# A nanobody against a T9SS sorting domain

A phenylalanine sits among the strands of our target, a T9SS type A sorting domain-containing protein from Ignavibacteria, with a tyrosine, an isoleucine and a short loop nearby. The binder is a nanobody. Every structure and binding effect here is computed, and none has been measured.

Target sequence: MNQPYSGSSYCSDHLGVLTYLKDGVLDVDAESSVYPDEFKLFQNYPNPFNPETMIEYTVPSIVSNITAFVQLKVYDSLGNEIATLVNEDKSAGNYEVRFDGTSLPSGIYFYKLIAGNYSETKKMMLIK

Starting nanobody: DVQLVESGGGLVHPGGSLRLSCAASGRTSDIGTMGWFRQAPGKDREFVAAIRLDDDNTYYADSVQGRFTISRDNDKNSVYLQMNSLKPEDTAVYYCAANLDDDLMVFPEFYDYWGRGTQVTVSS

A model of the two together, with the target as the first chain:
Amino acid sequence: MNQPYSGSSYCSDHLGVLTYLKDGVLDVDAESSVYPDEFKLFQNYPNPFNPETMIEYTVPSIVSNITAFVQLKVYDSLGNEIATLVNEDKSAGNYEVRFDGTSLPSGIYFYKLIAGNYSETKKMMLIK
Amino acid sequence: DVQLVESGGGLVHPGGSLRLSCAASGRTSDIGTMGWFRQAPGKDREFVAAIRLDDDNTYYADSVQGRFTISRDNDKNSVYLQMNSLKPEDTAVYYCAANLDDDLMVFPEFYDYWGRGTQVTVSS
């Protein structure tokens, strides 16, 4: 009569986040598996874009730190910095940032995610 | 399929000159841009120079502007890097790279083909 979880686990209506549920149980292990396990930079969408696109990246759980200092910068093909989209400490999680190319000419642009030793660059195409 | 072979590296005193060559073979008609990158010990690979093959438009890293000249030879599918006024900071493995797109760009991860590299050492 004193057992709060007598053969039950979390219900789906309270845990409407189906992507990280394990056997319908939300505990410390289940929440740990929700956070990314690595830095990752995703291909922008839409691509090609006109004039806006979304850039997604992930920040992992870091054992020694709650946050990581993250930079996300946009460059033209010659390496000139066009914009800084992110330049701050971020906790573990999934992030999205909007890039607006309204003032830029059609062409190829590059976006680079830097965090500690991690670095990744991807290409995006602006077609007006 | 494209293969790139560099040659011309070596040991030279500061102020000296070297000429690097890159011979392209295979399906070279698909190549839009060729370039040179370099990597010093403990550092990331960095852009040196590139040339767009349809119009010979060129671009140089600031650190080599005015000292290095990229050029090409249509008859032999070869690209050259003339390196003058060499400095100890120019010591690196130099890589030839080719990109199927005709965009001049400085980002090594977007070049499709690479040579094995040639060592350049500038030492007093």
């Amino acid at each position: 009569m004193n057992q709060p979880y007598s053969g039950s686990s979390y219900c789906s209506d309270h845990l409407g986040v189906l992507t990280y549920l394990k056997d319908g149980v939300l505990d410390v292990d289940a929440e740990s598996s929700v956070y990314p396990d690595e830095f990752k930079l995703f291909q922008n969408y839409p691509n090609p874009f006109n004039p806006e696109t979304m850039i997604e990246y992930t920040v992992p759980s870091i054992v020694s730190n709650i946050t990581a200092f993250v930079q996300l910068k946009v460059y033209d093909s010659l390496g000139n910095e066009i914009a800084t989209l992110v330049n701050e400490d971020k906790s573990a999680g999934n992030y999205e940032v909007r890039f607006d190319g309204t003032s830029l000419p059609s062409g190829i642009y590059f976006y680079k995610l830097i965090a500690g030793n991690y670095s990744e660059t991807k290409k995006m195409m602006l077609i007006k | 399929d494209v293969q790139l072979v560099e040659s011309g590296g070596g040991l030279v005193h500061p102020g000296g000159s070297l000429r690097l060559s890159c011979a392209a073979s295979g399906r070279t008609s698909d190549i839009g841009t060729m370039g040179w990158f370099r990597q010093a010990p403990g550092k990331d690979r960095e852009f040196v120079a590139a040339i767009r093959l349809d119009d010979d438009n060129t671009y140089y890293a600031d650190s080599v502007q005015g000292r290095f000249t990229i050029s090409r030879d249509n008859d032999k599918n070869s690209v050259y890097l003339q390196m003058n006024s060499l400095k100890p900071e120019d010591t690196a493995v130099y890589y030839c790279a080719a990109n199927l797109d005709d965009d001049l760009m400085v980002f090594p991860e977007f070049y499709d083909y690479w040579g094995r590299g040639t060592q350049v050492t500038v030492s007093s």

Numbering runs sequentially along each chain, and both happen to have an F110. The target's F110 shares the strands with Y75, I108, T121 and K123, while the loop spans D76 to G79. The nanobody approaches mostly through CDR3, with help from Y59 in CDR2. Mutations are always in the binder, and each mutant is compared with the baseline, the best design so far.

## 1. N99E + D103L

N99E + D103L is predicted to make the binder far more potent than the starting design. In CDR3, D103 packs only against target I108, whereas leucine also reaches target S77 and F110. Position 99 has no steady contact either way. Replacing a charge beside hydrophobic residues is the plausible gain, though neither mutation is isolated. Both enter the baseline.

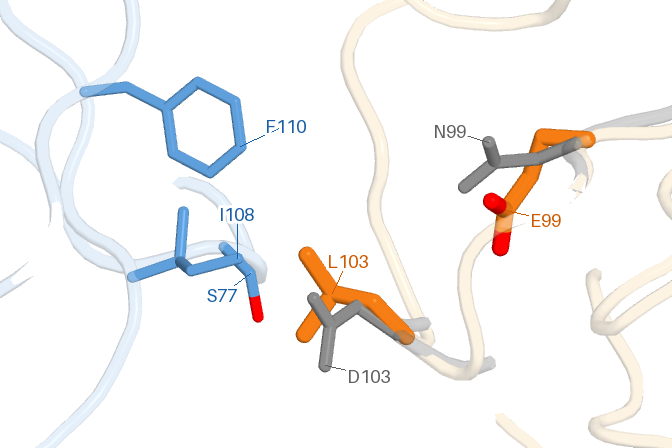
D103L and N99E with target S77, I108 and F110; old side chains are gray, new ones orange and target residues blue. Dashes in these pictures mark polar contacts in a single prediction; the discussion ignores those that don't recur across predictions.

## 2. Y59L + L103W + F107Y + F110L

Together, Y59L + L103W + F107Y + F110L give a severely compromised predicted affinity. In the baseline, Y59 rests on target L78, F107 on target Y75, S77 and F110, and the binder's F110 on target F110 and T121 to K123. With these and L103 altered, no reliable complex emerges, and we cannot apportion blame.

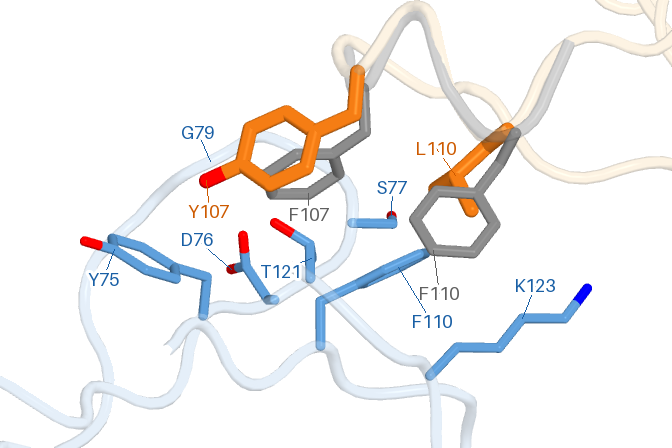
F107Y and F110L laid onto the baseline pose, near target Y75, S77, F110 and K123.

## 3. D101S + L104N + F107N + F110I

D101S + L104N + F107N + F110I is expected to bind much worse than the baseline. Serine cannot keep D101's salt bridge to target K123. Asparagines replace L104, whose backbone hydrogen-bonds to target S77, and the ring at 107, while 110 loses its ring too. The model cannot place this mutant convincingly, and any of these changes could contribute.

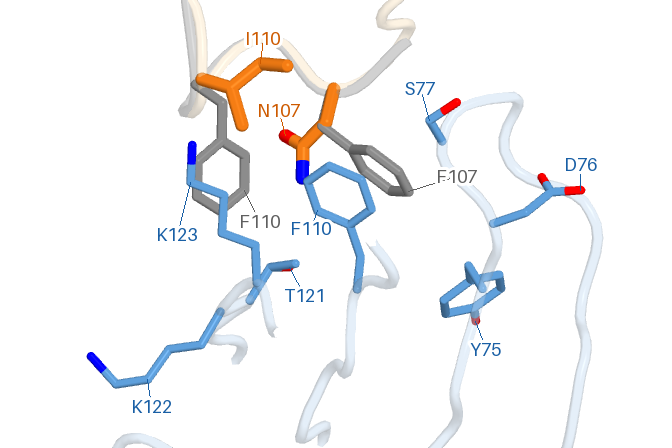
F107N and F110I superposed on the baseline pose, near target Y75, S77, F110 and K123.

## 4. F107L

With F107L alone, predicted binding weakens sharply. The pose becomes uncertain even though leucine is still hydrophobic. I infer that target Y75, S77 and F110 need the reach and flat face of a ring, which a shorter, branched side chain cannot supply.

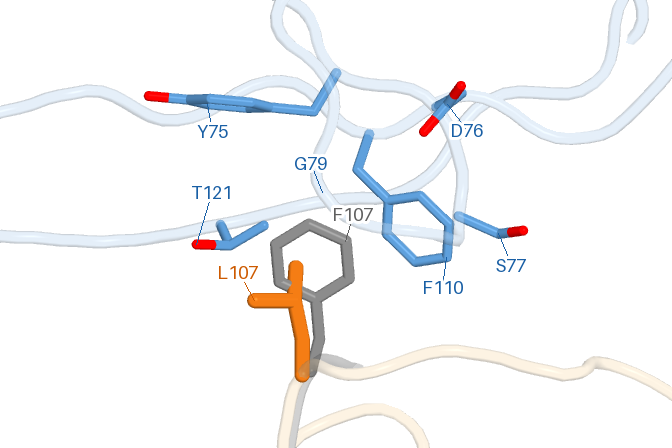
F107L laid onto the baseline pose, near target Y75, S77, G79 and F110.

## 5. Y59L

Put simply, Y59L is predicted to make the binder stick less tightly. Leucine still meets target L78, but CDR3 suffers: L103 leaves target S77 and F110, and L104 loses its backbone hydrogen bond to target S77. A ring at 59 may help seat the target loop against CDR3.

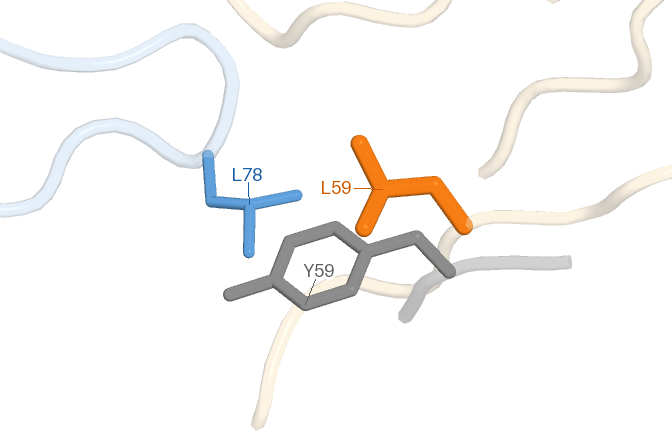
Y59L beside target L78.

## 6. L103R

The model suggests that L103R greatly hinders recognition. Leucine lies against target S77, I108 and F110, and with arginine there is no dependable docking. A long, positively charged side chain presumably fits poorly on this largely hydrophobic patch.

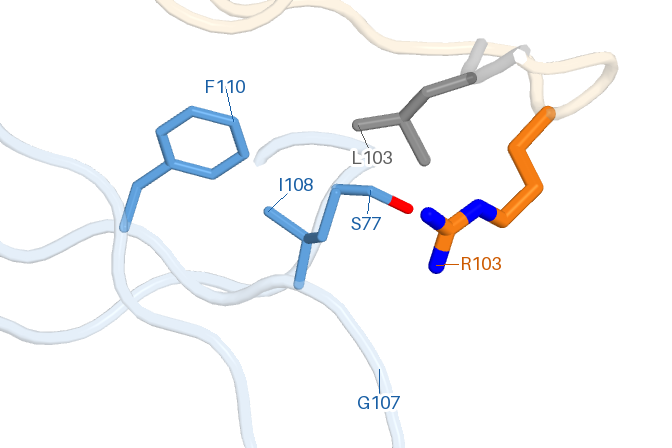
L103R with target S77, G107, I108 and F110.

## 7. F110H

F110H leaves the modelled binder far less potent. The binder's phenylalanine covers target F110, T121, K122 and K123, and histidine yields no trustworthy complex. Its polar ring may be costly to strip of water against the target's phenylalanine and the hydrocarbon stems of the lysines.

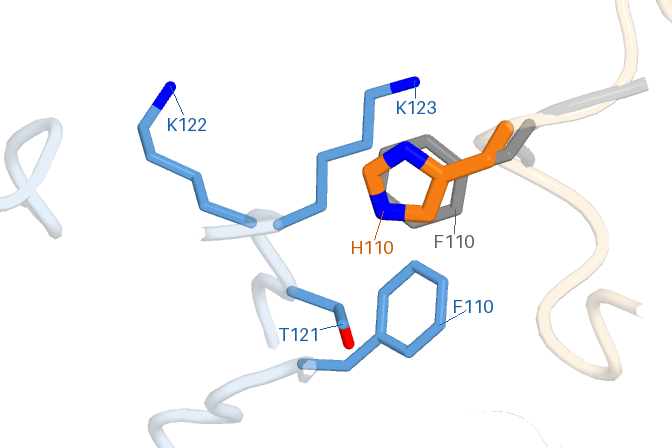
Binder F110H with target F110, T121, K122 and K123.

## 8. L104I

Introducing L104I improves the predicted affinity. The backbone hydrogen bond to target S77 survives, and isoleucine adds packing on target L78. Branching nearer the backbone seems to suit this loop, even though L103 slips off target F110 and M105 off target S77. I104 joins the baseline.

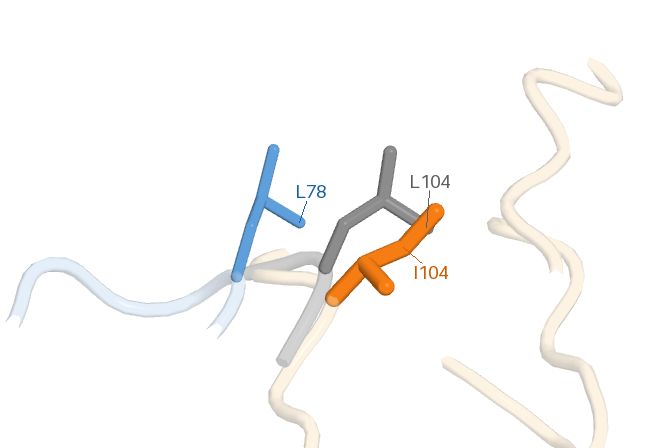
L104I beside target L78.

## 9. D30S

D30S is computed to bind about as well as the baseline. Neither aspartate nor serine at this CDR1 position makes steady contact with the target, so the charge appears to matter little. The baseline keeps D30.

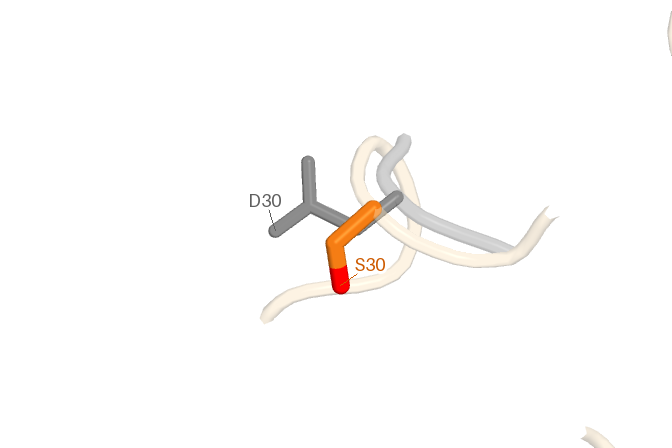
D30S, with no target residue close enough to draw.

## 10. L103E + I104F

When L103E + I104F is applied, modelled binding weakens greatly. Glutamate keeps target I108 but lets go of target S77. Phenylalanine only grazes that serine, losing both the backbone hydrogen bond and the packing on target L78. Either a charge on the hydrophobic patch or excess bulk against the loop could be responsible.

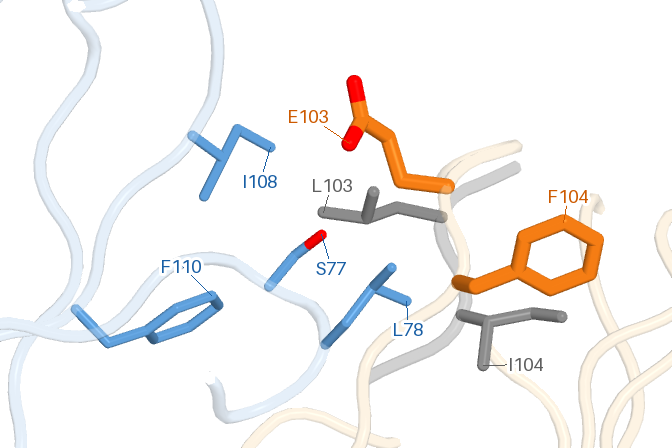
L103E and I104F with target S77, L78, I108 and F110.

## 11. F110Y

F110Y is expected to make the binder stick far less tightly. Adding just a hydroxyl to the ring that lies over target F110 and T121 to K123 leaves the pose unresolved. As with histidine, a polar group may be unwelcome here, or the longer side chain may crowd the strand.

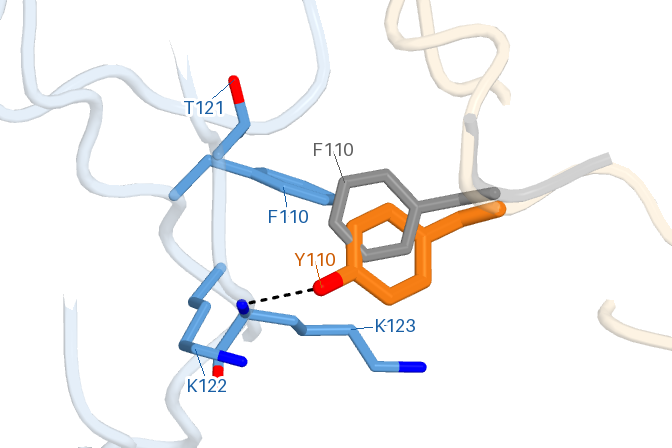
Binder F110Y with target F110, T121, K122 and K123.

## 12. Y59F + L103M

Our model suggests that Y59F + L103M hardly affects recognition. Phenylalanine packs on target L78 as tyrosine does, and methionine takes over leucine's contacts with target S77 and I108. Unless opposing effects cancel, the hydroxyl at 59 is dispensable and 103 accepts another flexible hydrophobe. The baseline stands.

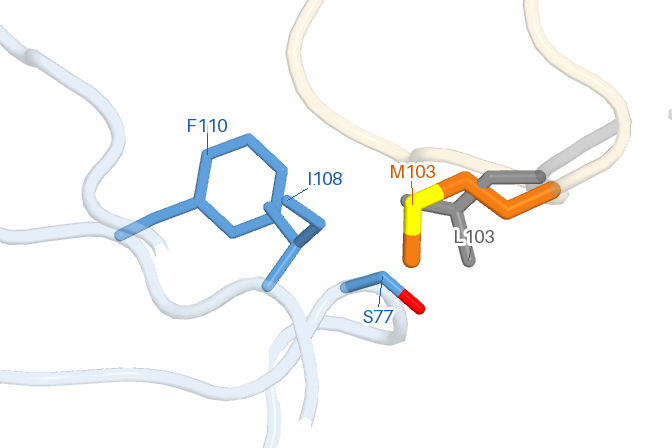
L103M with target S77, I108 and F110.

## 13. Y59I + D101E + V106W + F107V

Y59I + D101E + V106W + F107V is predicted to render the binder much less potent. V106 normally pairs backbone to backbone with target S77 and packs on target L78, where tryptophan could be too bulky. The rings at 59 and 107 also go, and the salt-bridging acid lengthens. No credible pose remains; given F107L, valine at 107 is a natural suspect.

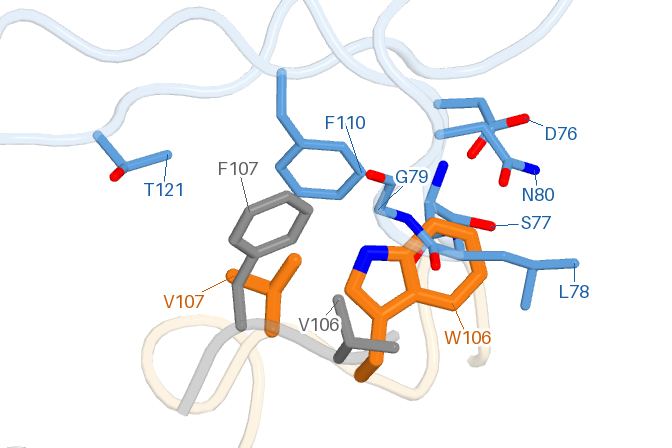
F107V and V106W overlaid on the baseline pose, near target S77, L78, G79 and F110.

## 14. Y59L + L103M + V106S + F110G

Y59L + L103M + V106S + F110G gives a heavily compromised predicted affinity. L59 still touches target L78, but M103 and G110 barely reach the target. S106 keeps the backbone pairing and trades packing on target L78 for hydrogen bonds to the backbone of target L78 and G79.

Elsewhere, M105, F107 and E109 gain packing, but F107 leaves target S77, and both the D101 salt bridge and E109's hydrogen bond to target T121 disappear. Only Y59L has been unfavorable on its own, so the loss cannot be divided up.

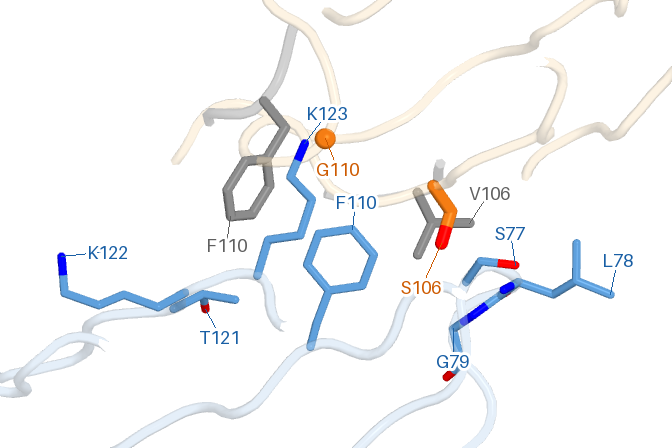
V106S and F110G with target S77, L78, G79, F110 and K123.

## 15. T33V

T33V is predicted to bind better than the baseline. This CDR1 mutation swaps a hydroxyl for a methyl, and neither residue steadily touches the target, so the contacts do not explain the gain. V33 is carried forward.

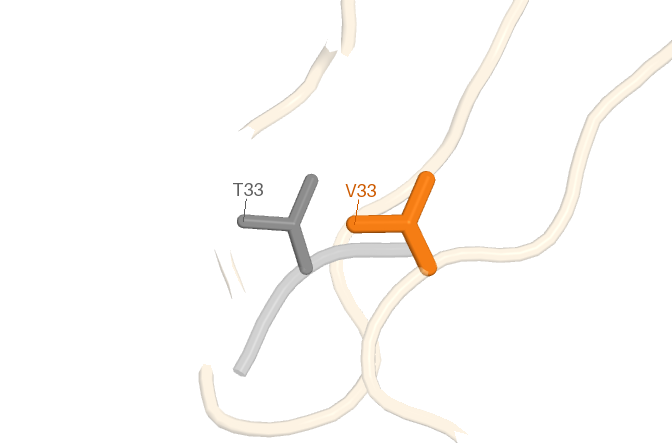
T33V, with no target residue near enough to show.

## 16. S29D + L100E + L103E + M105T

With S29D + L100E + L103E + M105T, binding is expected to become much weaker. Positions 29 and 100 stay out of contact. E103 and T105 keep their predecessors' packing and both hydrogen-bond to target S77, against which T105 now packs and F107 no longer does. The new bonds may not repay the cost of burying polar groups, though the added negative charge could also matter.

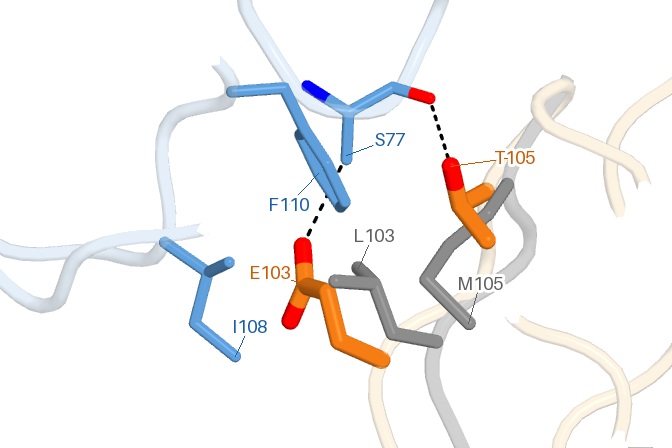
L103E and M105T with target S77, I108 and F110.

## 17. M105S + V106T + F107Q + D112W

M105S + V106T + F107Q + D112W is predicted to loosen the binder's grip drastically. D112 has no steady contact, but M105 and F107 pack on target F110, and V106 on target L78. Making that whole stretch polar plausibly removes the hydrophobic core of the interface, and the model finds no convincing arrangement.

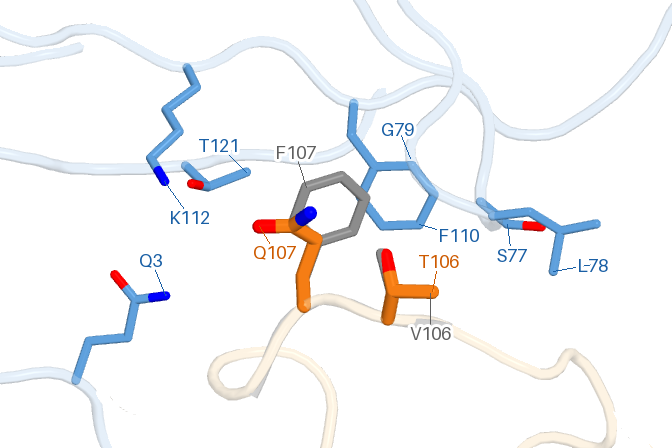
F107Q and V106T laid onto the baseline pose, near target S77, L78, F110 and T121.

## 18. D30S + Y59H + D101E + F110G

The model suggests that D30S + Y59H + D101E + F110G enhances recognition. S30 stays clear of the target, and H59 keeps a ring on target L78. E101 gives up the salt bridge and only brushes target I108, while G110 sheds most of the phenylalanine's packing. M105 gains target I108, F107 shifts from target S77 to G79, and E109 loses its hydrogen bond.

Glycine may let CDR3 resettle, but the contacts do not clearly explain the gain, and no single mutation earns the credit. Unlike mutant 14, which also has G110, this one retains L103, V106 and a ring at 59. All its mutations are kept.

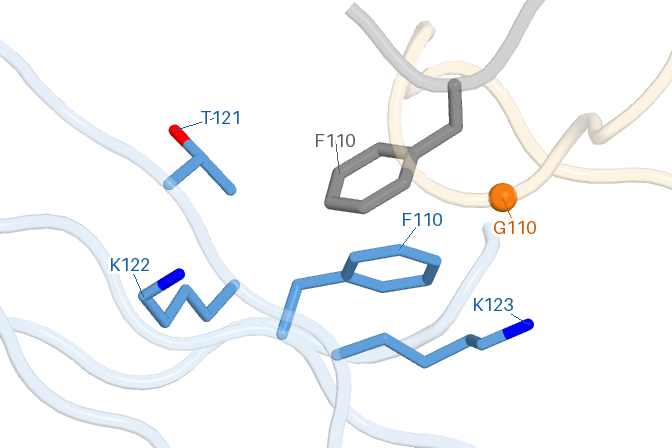
Binder F110G with target F110, T121, K122 and K123.

## The resulting design

Mutant 18 is the best overall, with a confidently modelled interface and much better predicted binding than the start. It carries D30S + T33V + Y59H + N99E + D101E + D103L + L104I + F110G.

Final nanobody: DVQLVESGGGLVHPGGSLRLSCAASGRTSSIGVMGWFRQAPGKDREFVAAIRLDDDNTHYADSVQGRFTISRDNDKNSVYLQMNSLKPEDTAVYYCAAELEDLIMVFPEGYDYWGRGTQVTVSS

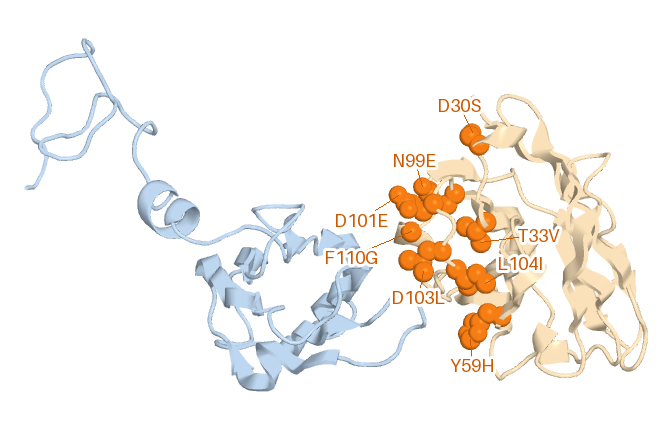
The final complex, with the target pale blue, the binder pale orange and side chains that differ from the start as orange spheres.

## What this target wants

The predictions favor a hydrophobic CDR3 stretch from 103 to 107, anchored to target S77 by the backbones of 104 and 106. Phenylalanine at 107 covers target Y75, G79, F110 and T121, and no replacement tried is tolerated. Leucine, or perhaps methionine, suits 103 against target I108, with M105 packing alongside. Compact branched residues suit 104 and 106, and a ring at 59 is preferred over target L78. E109 adds packing on target F110 and T121.

At binder position 110, the predictions disfavor histidine and tyrosine, yet accept phenylalanine or, in the right company, glycine. The salt bridge to target K123 appears expendable in that same company, and valine at 33 helps without direct contact. The things to avoid are charge at 103, an aliphatic residue at 59 or 107, and probably bulky rings at 104 or 106 and trading hydrophobic packing for extra side-chain hydrogen bonds.